Tuning a nanobody against phenylalanine--tRNA ligase

The target is phenylalanine--tRNA ligase from Bilateria: MKRTTKEKDKPLSKYPAVINDISFWLPSENYTENDFYDLVRTIGGDLVEKVDLIDKFEHPKTHKTSHCYRITYRHMERTLSQSEVRRVHQAVQEAAVRLLAVEGRF

The starting nanobody, numbered sequentially rather than by an antibody scheme: QVQLVESGGGLVQAGGSLRLSCTASGRTDGILSTAWFRQAPGKERDRVSAIRGANGRTWYHDSVKGRFTISRDNAKNTVYLQMNSLKPEDTAVYYCAALKLDRDGGPSLKMYWGQGTQVTVSS

This is the structural model for those sequences.
Amino acid sequence: MKRTTKEKDKPLSKYPAVINDISFWLPSENYTENDFYDLVRTIGGDLVEKVDLIDKFEHPKTHKTSHCYRITYRHMERTLSQSEVRRVHQAVQEAAVRLLAVEGRF
Amino acid sequence: QVQLVESGGGLVQAGGSLRLSCTASGRTDGILSTAWFRQAPGKERDRVSAIRGANGRTWYHDSVKGRFTISRDNAKNTVYLQMNSLKPEDTAVYYCAALKLDRDGGPSLKMYWGQGTQVTVSS
Repeated sequence: MKRTTKEKDKPLSKYPAVINDISFWLPSENYTENDFYDLVRTIGGDLVEKVDLIDKFEHPKTHKTSHCYRITYRHMERTLSQSEVRRVHQAVQEAAVRLLAVEGRF
Repeated sequence: QVQLVESGGGLVQAGGSLRLSCTASGRTDGILSTAWFRQAPGKERDRVSAIRGANGRTWYHDSVKGRFTISRDNAKNTVYLQMNSLKPEDTAVYYCAALKLDRDGGPSLKMYWGQGTQVTVSS
């Protein structure tokens, strides 16, 4: 085995992660997942370790699609404060609505 | 901060074309999107089209798809709206707006507006 599991066991950072989810209804067209990933990277910069799409849901009556993303905030050099993460996450939420025309479930 | 100046409006007959320009000056860093809005007399201001700053992706309201094209010239700090096949219902004041990310005191988003340019489409 082993590869190096090391890849699996390798620490990404010794500082704790702060996990925040964001869910929204998609517009009827012109949405891609990459648009959201790019937006999160632009706003969050070095504070964003990764973004995962963790759920997709289609409302059975309206046929609207919802996505839920999990944003892992972590810094390689320090512990992040809750207030700085909150500011970044709020800016991501606002930008998603304004730039990508999503409807927030926040 | 950032200032936006629109130009290119005017009077045109239905079926005609106009090209609007929006030139940004001042603190132009951190613009995430530039958009055109329009407001007809007695109506609310509506988003017409937008272009994202980083990747150039575009958005159009259904009422203008296929007729209007938004584009950008980064060397001139200018965003354009090419309006073809104009209709009387396109008559409005057209506003340029920029959504800008400011990082002073943490990230925050602000919208900056130009003063508008009149477009009148006669039948």

All structures and binding effects here are computed predictions, not measurements.

Q: In the nanobody, Leu32 rests on target Leu99 and Ser33 grazes it, Arg57 forms a salt bridge with target Asp35, and the binder's own Leu99 lies against target Arg98 and Leu99. Would you expect Leu32Ile + Ser33Gly + Arg57Lys + Leu99Gln to make a stronger or weaker binder?

A: Much weaker, by prediction, so the starting design remains the incumbent. No reliable pose emerges. Putting polar glutamine at a greasy contact may be responsible, but four mutations came together.

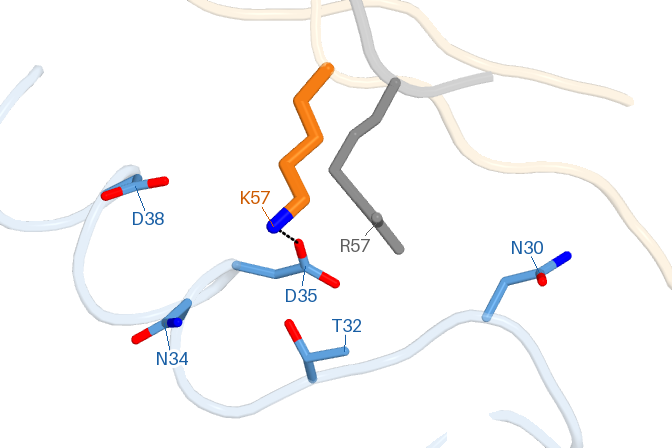
Arg57Lys near target Asn30, Asp35 and Asp38, with the old side chain gray, the new one orange and target residues blue. Here and below, any dashes link polar atoms that lie close in one sampled model; a bond that most other predictions lack is treated as absent in the text.

Q: Binder Met111, in the CDR3 loop, has no lasting contact with the target. What happens to predicted binding with Met111Glu?

A: Predicted binding increases, and this variant becomes the incumbent. Glu111 only brushes target Arg98, but opposite charges attract without tight packing, which probably explains the gain.

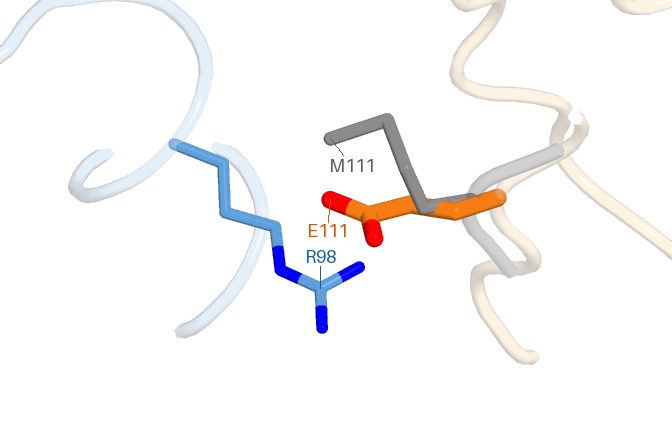
Met111Glu beside target Arg98.

Q: In CDR3, Leu99 contacts target Arg98 and Leu99, and Arg103 hydrogen-bonds to the backbone of target Thr42 and Ile43. Binder Gly105 skims target Arg87, while Pro107 sits on target Arg87, Val88 and Ala91. Is Leu99Arg + Arg103Leu + Gly105Leu + Pro107Trp predicted to improve on the incumbent?

A: No, it is a large predicted step backward, without a dependable pose. Leucine cannot make arginine's side-chain hydrogen bonds, and the new Arg99 could repel target Arg98. Added bulk may also contribute.

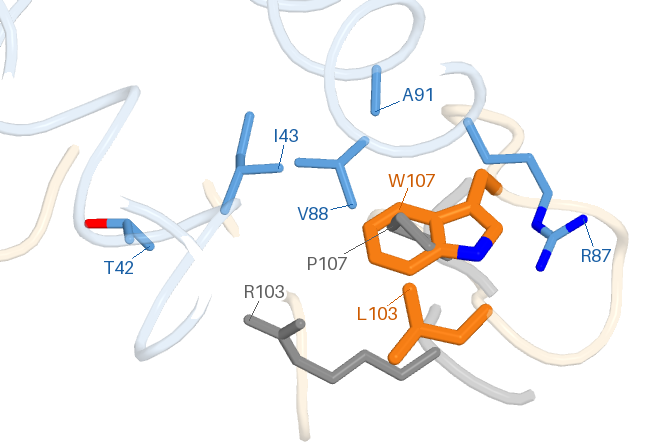
Pro107Trp and Arg103Leu with target Thr42, Ile43, Arg87, Val88 and Ala91.

Q: Binder Asn55 lightly touches target Asp35 and Asp38, Leu99 meets target Arg98 and Leu99, Leu101 leans on target Ile43, and Glu111 brushes target Arg98. Would you expect Asn55Lys + Leu99Ile + Leu101Ile + Glu111Phe to bind more strongly or more weakly?

A: Far more weakly, as modelled. Lys55 makes no stable contact, Ile99 keeps only target Leu99, and Ile101 hardly reaches target Ile43. Phe111 packs against target Arg98 and binder Leu32 gains target Thr42, but these apparently cannot offset the lost charge and looser CDR3 fit.

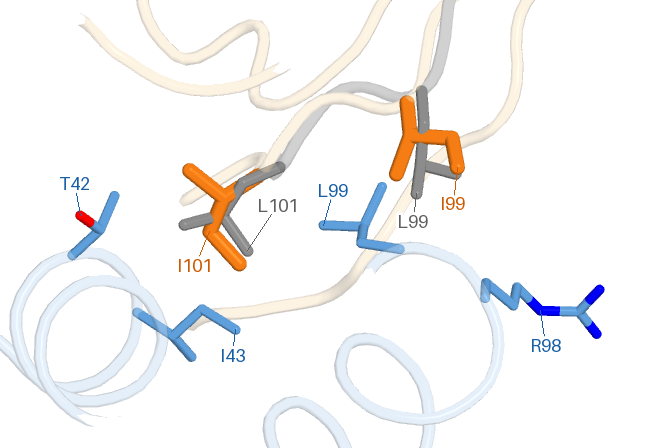
Leu99Ile and Leu101Ile with target Thr42, Ile43, Arg98 and Leu99.

Q: Binder Arg57 pairs with target Asp35. In CDR3, Leu99 covers target Arg98 and Leu99, Leu101 target Ile43, and Pro107 target Arg87, Val88 and Ala91. What happens with Arg57Glu + Leu99Ile + Leu101Val + Pro107Asp?

A: Predicted binding drops sharply. Glu57 puts a negative charge beside target Asp35, a likely source of repulsion. Val101 retains its contact, but Ile99 loosens and Asp107 keeps only target Val88. New contacts from binder Leu32 and Ala54 do not rescue the variant.

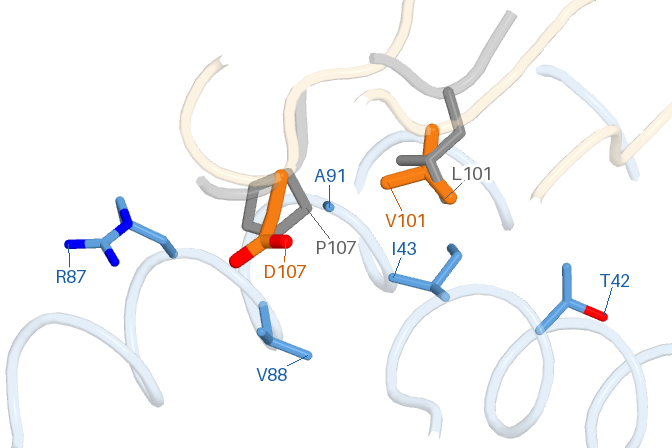
Pro107Asp and Leu101Val with target Ile43, Arg87, Val88 and Ala91.

Q: Binder Arg57 bridges to target Asp35, and Gly106 grazes target Arg87. Is Arg57Leu + Gly106Phe predicted to be an improvement?

A: No, the prediction is far worse and the pose uncertain. Leucine cannot form the salt bridge, and replacing glycine may restrict the shape of CDR3.

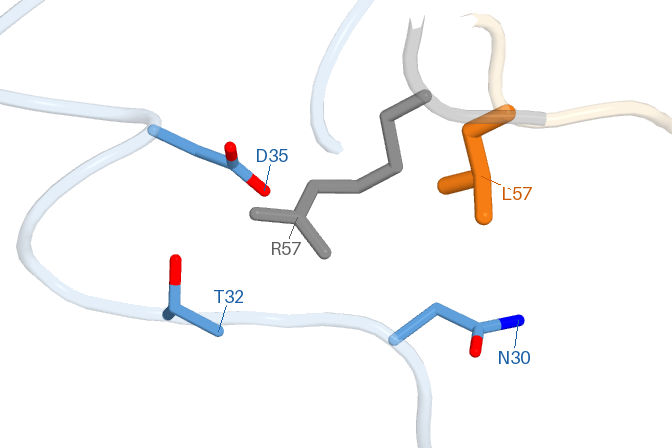
Arg57Leu near target Asn30, Thr32 and Asp35.

Q: Binder Ser33 skims target Leu99, while Arg52 pairs with target Asp35 and touches target Leu100. Binder Ser108 has no regular partner, and Leu109 lies on target Glu94 and Ala95. Would you expect Ser33Gly + Arg52Phe + Ser108Thr + Leu109Val to be stronger or weaker?

A: Stronger, by prediction, and all four mutations carry forward. Phe52 keeps target Leu100, Val109 keeps target Glu94, and Gly33 and Thr108 make only glancing contacts. Binder Arg47 gains a hydrogen bond to the backbone of target Leu99, and binder Leu99 reaches target Ala95. The salt bridge at 52 seems dispensable, perhaps because binder Arg57 already serves that aspartate.

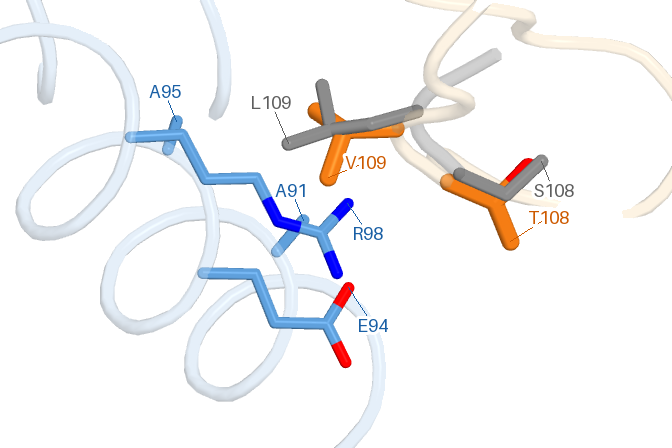
Leu109Val and Ser108Thr with target Ala91, Glu94, Ala95 and Arg98.

Q: Leu32, in the binder's CDR1, rests on target Leu99. What happens with Leu32Phe?

A: Computed binding falls steeply. The ring reaches target Leu39, Thr42, Ile43 and Leu99, but binder Arg47 loses its hydrogen bond to the target backbone. Touching more residues need not mean fitting better: the ring may nudge the rest of the interface out of place.

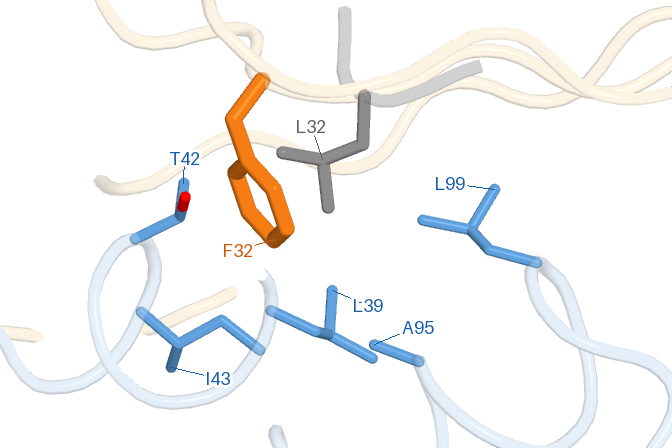
Leu32Phe among target Leu39, Thr42, Ile43, Ala95 and Leu99.

Q: At that same contact with target Leu99, is Leu32Trp predicted to beat the incumbent?

A: No, it is a major predicted setback, with no convincing pose. Both aromatic replacements fare badly alone, suggesting that space here is limited.

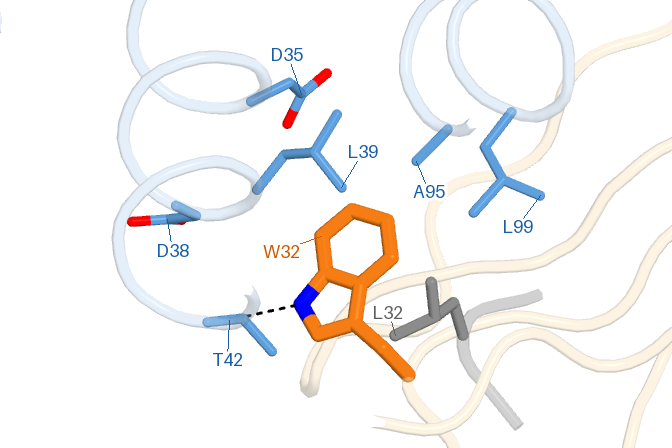
Leu32Trp near target Asp35, Asp38, Leu39, Thr42 and Leu99.

Q: Binder Arg57 pairs with target Asp35 and hydrogen-bonds to the backbone of target Asn30, while Glu111 lies against target Arg98. Would you expect Arg57Leu + Glu111Gln to be stronger or weaker?

A: Much weaker, as computed. Leu57 still touches target Asp35 but loses both polar interactions, and Gln111 hydrogen-bonds to target Arg98. Since both positions stay in contact, the missing charges are a plausible cause.

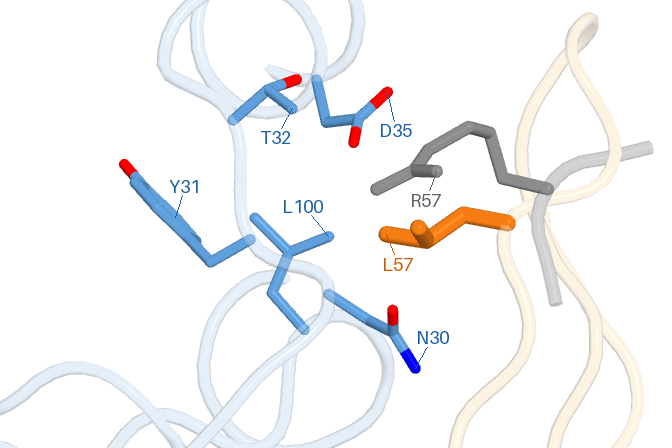
Arg57Leu with target Asn30, Tyr31, Thr32, Asp35 and Leu100.

Q: Gly53, in the binder's CDR2, makes no persistent target contact. What happens with Gly53Phe?

A: Predicted binding increases, giving a new incumbent. Phe53 has no persistent contact either, but binder Phe52 now meets target Asp38 and Leu39, and binder Leu32 meets target Ile43. Binder Asp62 no longer sits near the like-charged target Glu29, although binder Arg47 loses its hydrogen bond. The benefit looks indirect, perhaps through a reshaped loop.

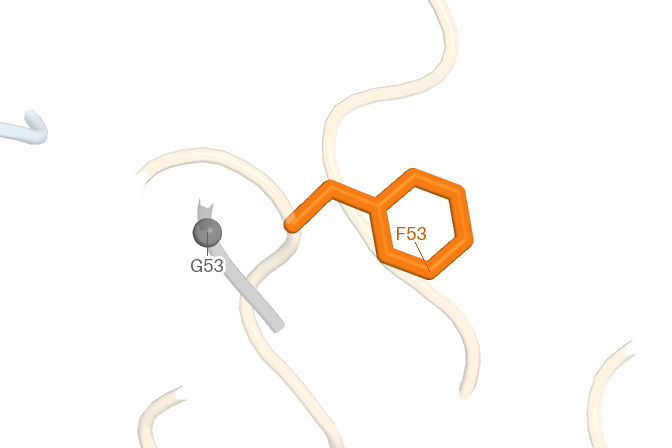
Gly53Phe, with no target residue near enough to draw.

Q: Binder Leu32 now leans on target Ile43, and Arg57 lies against target Asn30 and Asp35, forming a salt bridge with the latter. Is Leu32Ile + Arg57Lys predicted to be an improvement?

A: Yes, a predicted improvement, and both mutations join the incumbent. Ile32 contacts target Thr42, Ile43 and Leu99. Lys57 keeps the bridge and adds a hydrogen bond to the backbone of target Asn30. These swaps probably refine shape while preserving chemistry. Both also appeared in the first variant, so a poor combination does not condemn every member.

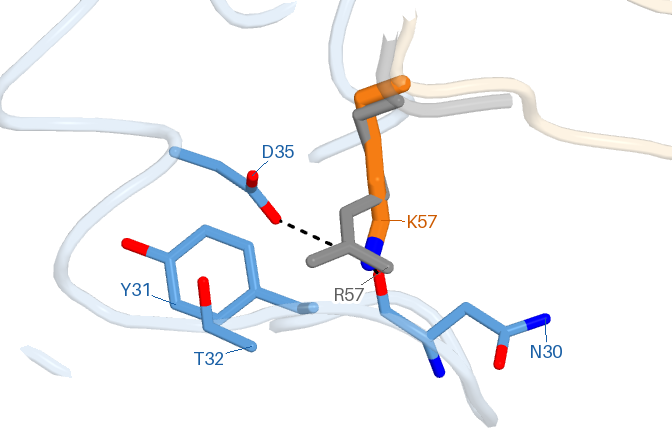
Arg57Lys with target Asn30, Tyr31, Thr32 and Asp35.

Q: Binder Gly33 grazes target Leu99 and Ala50 presses against it. Binder Lys57 holds target Asn30 and Asp35, while Thr108 skims target Arg87 and Ala91. Would you expect Gly33Ser + Ala50Leu + Lys57Ala + Thr108Val to be stronger or weaker?

A: Far weaker, by prediction, with no trustworthy pose. Alanine cannot replace lysine's polar interactions, and Leu50 may crowd target Leu99, though neither effect is isolated.

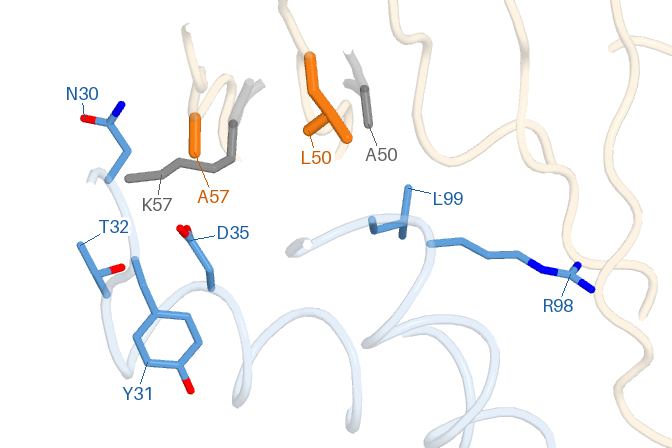
Lys57Ala and Ala50Leu with target Asn30, Asp35, Arg98 and Leu99.

Q: Binder Ile32 touches target Thr42, Ile43 and Leu99, and Lys57 holds target Asn30 and Asp35. Binder Asp102 lacks a stable partner, and Thr108 brushes target Arg87 and Ala91. What happens with Ile32Leu + Lys57Arg + Asp102Phe + Thr108Ser?

A: Predicted binding stays about level, so the incumbent stands. Leu32 keeps only target Ile43, and Arg57 only target Asp35. Phe102 finds no partner, while Ser108 settles against target Arg87. These last two mutations may offset undoing the earlier gain.

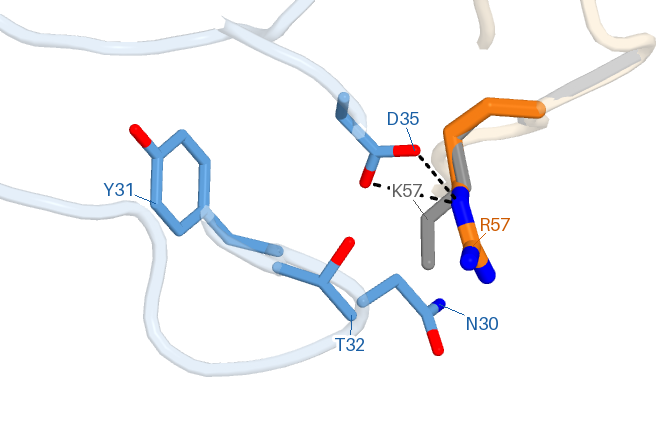
Lys57Arg beside target Asn30, Tyr31, Thr32 and Asp35.

Q: Binder Leu99 sits against target Ala95 and Leu99. Is Leu99Met predicted to improve on the incumbent?

A: No, the two are roughly equal in prediction, and leucine stays. Met99 contacts target Glu94, Ala95 and Arg98, apparently trading one adequate arrangement of a flexible, nonpolar side chain for another.

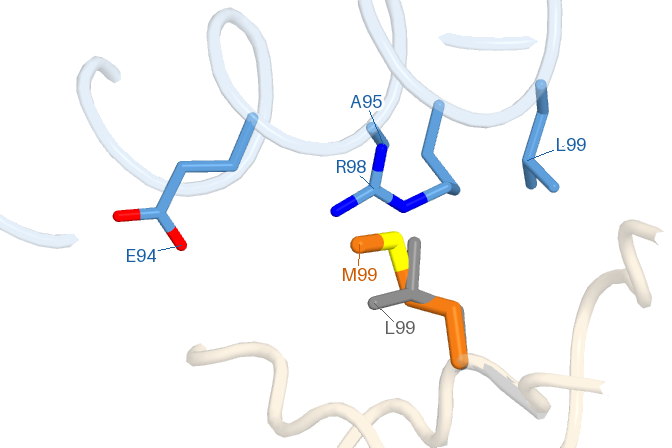
Leu99Met with target Glu94, Ala95, Arg98 and Leu99.

Q: Binder Phe52 covers target Asp38, Leu39 and Leu99, and Val109 meets target Ala91 and Glu94. Would you expect Phe52Leu + Val109Tyr to be stronger or weaker?

A: Much weaker, as modelled. Leu52 makes only faint contacts. Tyr109 adds target Ala95, but binder Arg103 loses its hydrogen bond to target Ile43. Either lost packing at 52 or crowding at 109 could be responsible.

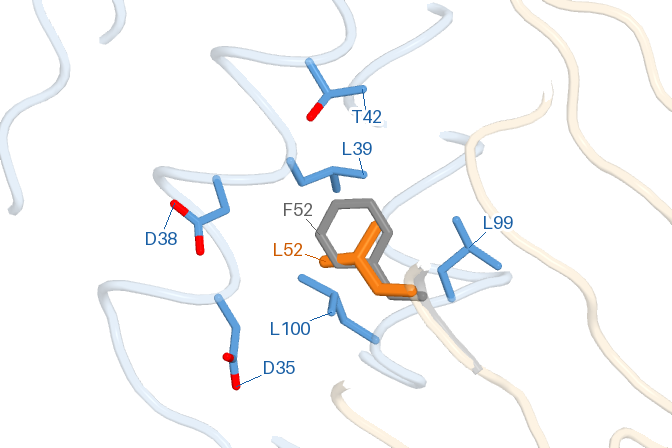
Phe52Leu among target Asp35, Asp38, Leu39, Leu99 and Leu100.

Q: Binder Gly33 just reaches target Leu99, and Lys57 bonds with target Asn30 and Asp35. What happens with Gly33Tyr + Lys57Arg?

A: Predicted binding decreases greatly. The pose shifts, with Tyr33 on target Leu99 and Arg57 bridging to target Asp38 instead. Binder Ile32, Phe37 and Arg47 all lose contacts. Since earlier incumbents carry Arg57, the bulky tyrosine is the likelier cause.

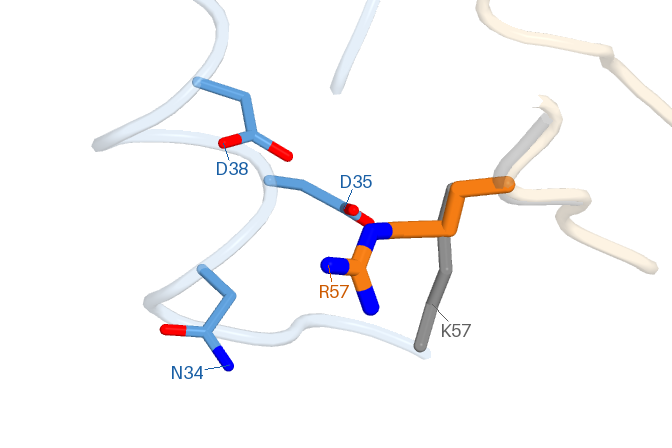
Lys57Arg near target Asn34, Asp35 and Asp38, with the old binder overlaid on the new pose.

Q: Binder Leu99 rests on target Ala95 and Leu99. Is Leu99Ala predicted to be an improvement?

A: No, a predicted step backward. Ala99 scarcely reaches target Leu99, and binder Arg103 loses its hydrogen bond to target Ile43, although binder Val109 gains contact there. Alanine is probably too short to fill the space.

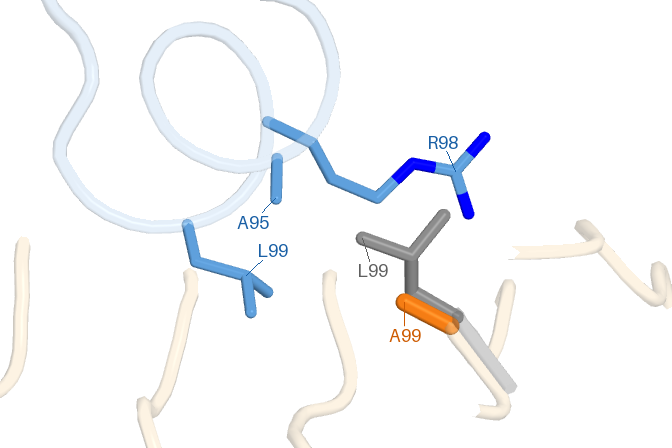
Leu99Ala with target Ala95, Arg98 and Leu99.

Q: Binder Phe52 lies across target Asp38, Leu39 and Leu99. If Phe52Leu were made alone, would you expect a stronger or weaker binder?

A: Far weaker, by prediction. Leu52 only grazes target Asp35, Leu39, Leu99 and Leu100, and a new hydrogen bond from binder Asp62 to target Ser28 does not compensate. This mutation is damaging without Val109Tyr, probably because leucine lacks the ring's reach and broad face.

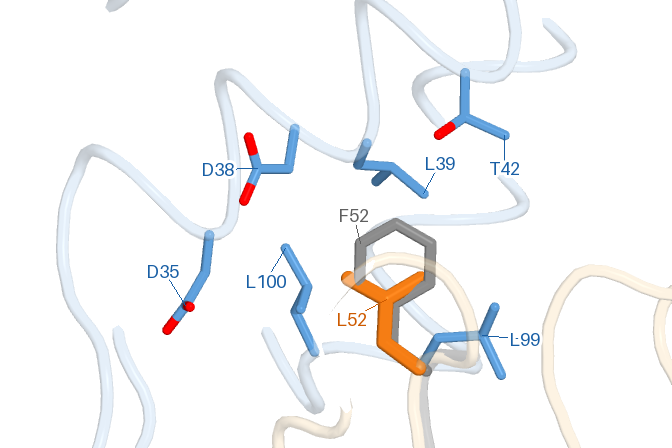
Phe52Leu with target Asp38, Leu39, Thr42, Leu99 and Leu100.

The best design overall carries Leu32Ile + Ser33Gly + Arg52Phe + Gly53Phe + Arg57Lys + Ser108Thr + Leu109Val + Met111Glu and is predicted to bind far better than the start: QVQLVESGGGLVQAGGSLRLSCTASGRTDGIIGTAWFRQAPGKERDRVSAIFFANGKTWYHDSVKGRFTISRDNAKNTVYLQMNSLKPEDTAVYYCAALKLDRDGGPTVKEYWGQGTQVTVSS

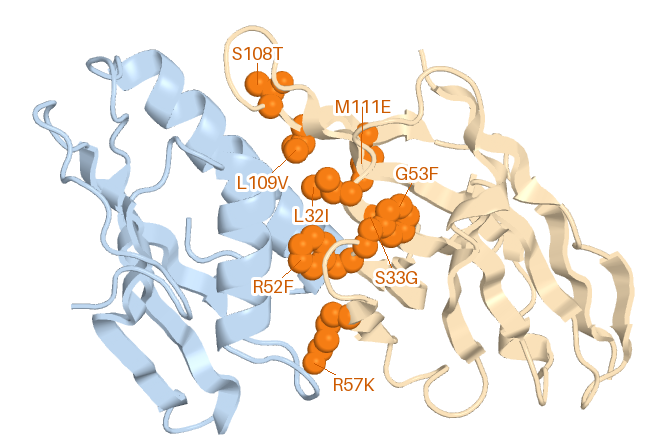
The final complex, with the target pale blue, the binder pale orange and the mutated side chains as orange spheres.

The predictions favor a binder that covers the target's helical patch around Leu39, Ile43, Ala95 and Leu99 with nonpolar side chains of suitable size. On the binder, that means isoleucine or leucine at 32, phenylalanine at 52, and leucine or methionine at 99. Binder Phe53 helps, apparently indirectly. Binder Leu101, Pro107 and Val109 extend the packing, and Arg103 holds the backbone of target Thr42 and Ile43, though none of these four is tested alone.

Around that patch, the predictions favor complementary charges: lysine or arginine at binder 57 for target Asp35, and glutamate at binder 111, which forms a salt bridge with target Arg98 in the final model. Every variant that removes either charge fares far worse, although always alongside other mutations.

The clearest things to avoid in the binder are large aromatic rings at 32, leucine at 52 and alanine at 99, each of which lowers predicted binding on its own. Bulk at 33 or 50, both facing target Leu99, is also suspect, so the predictions favor keeping those positions small.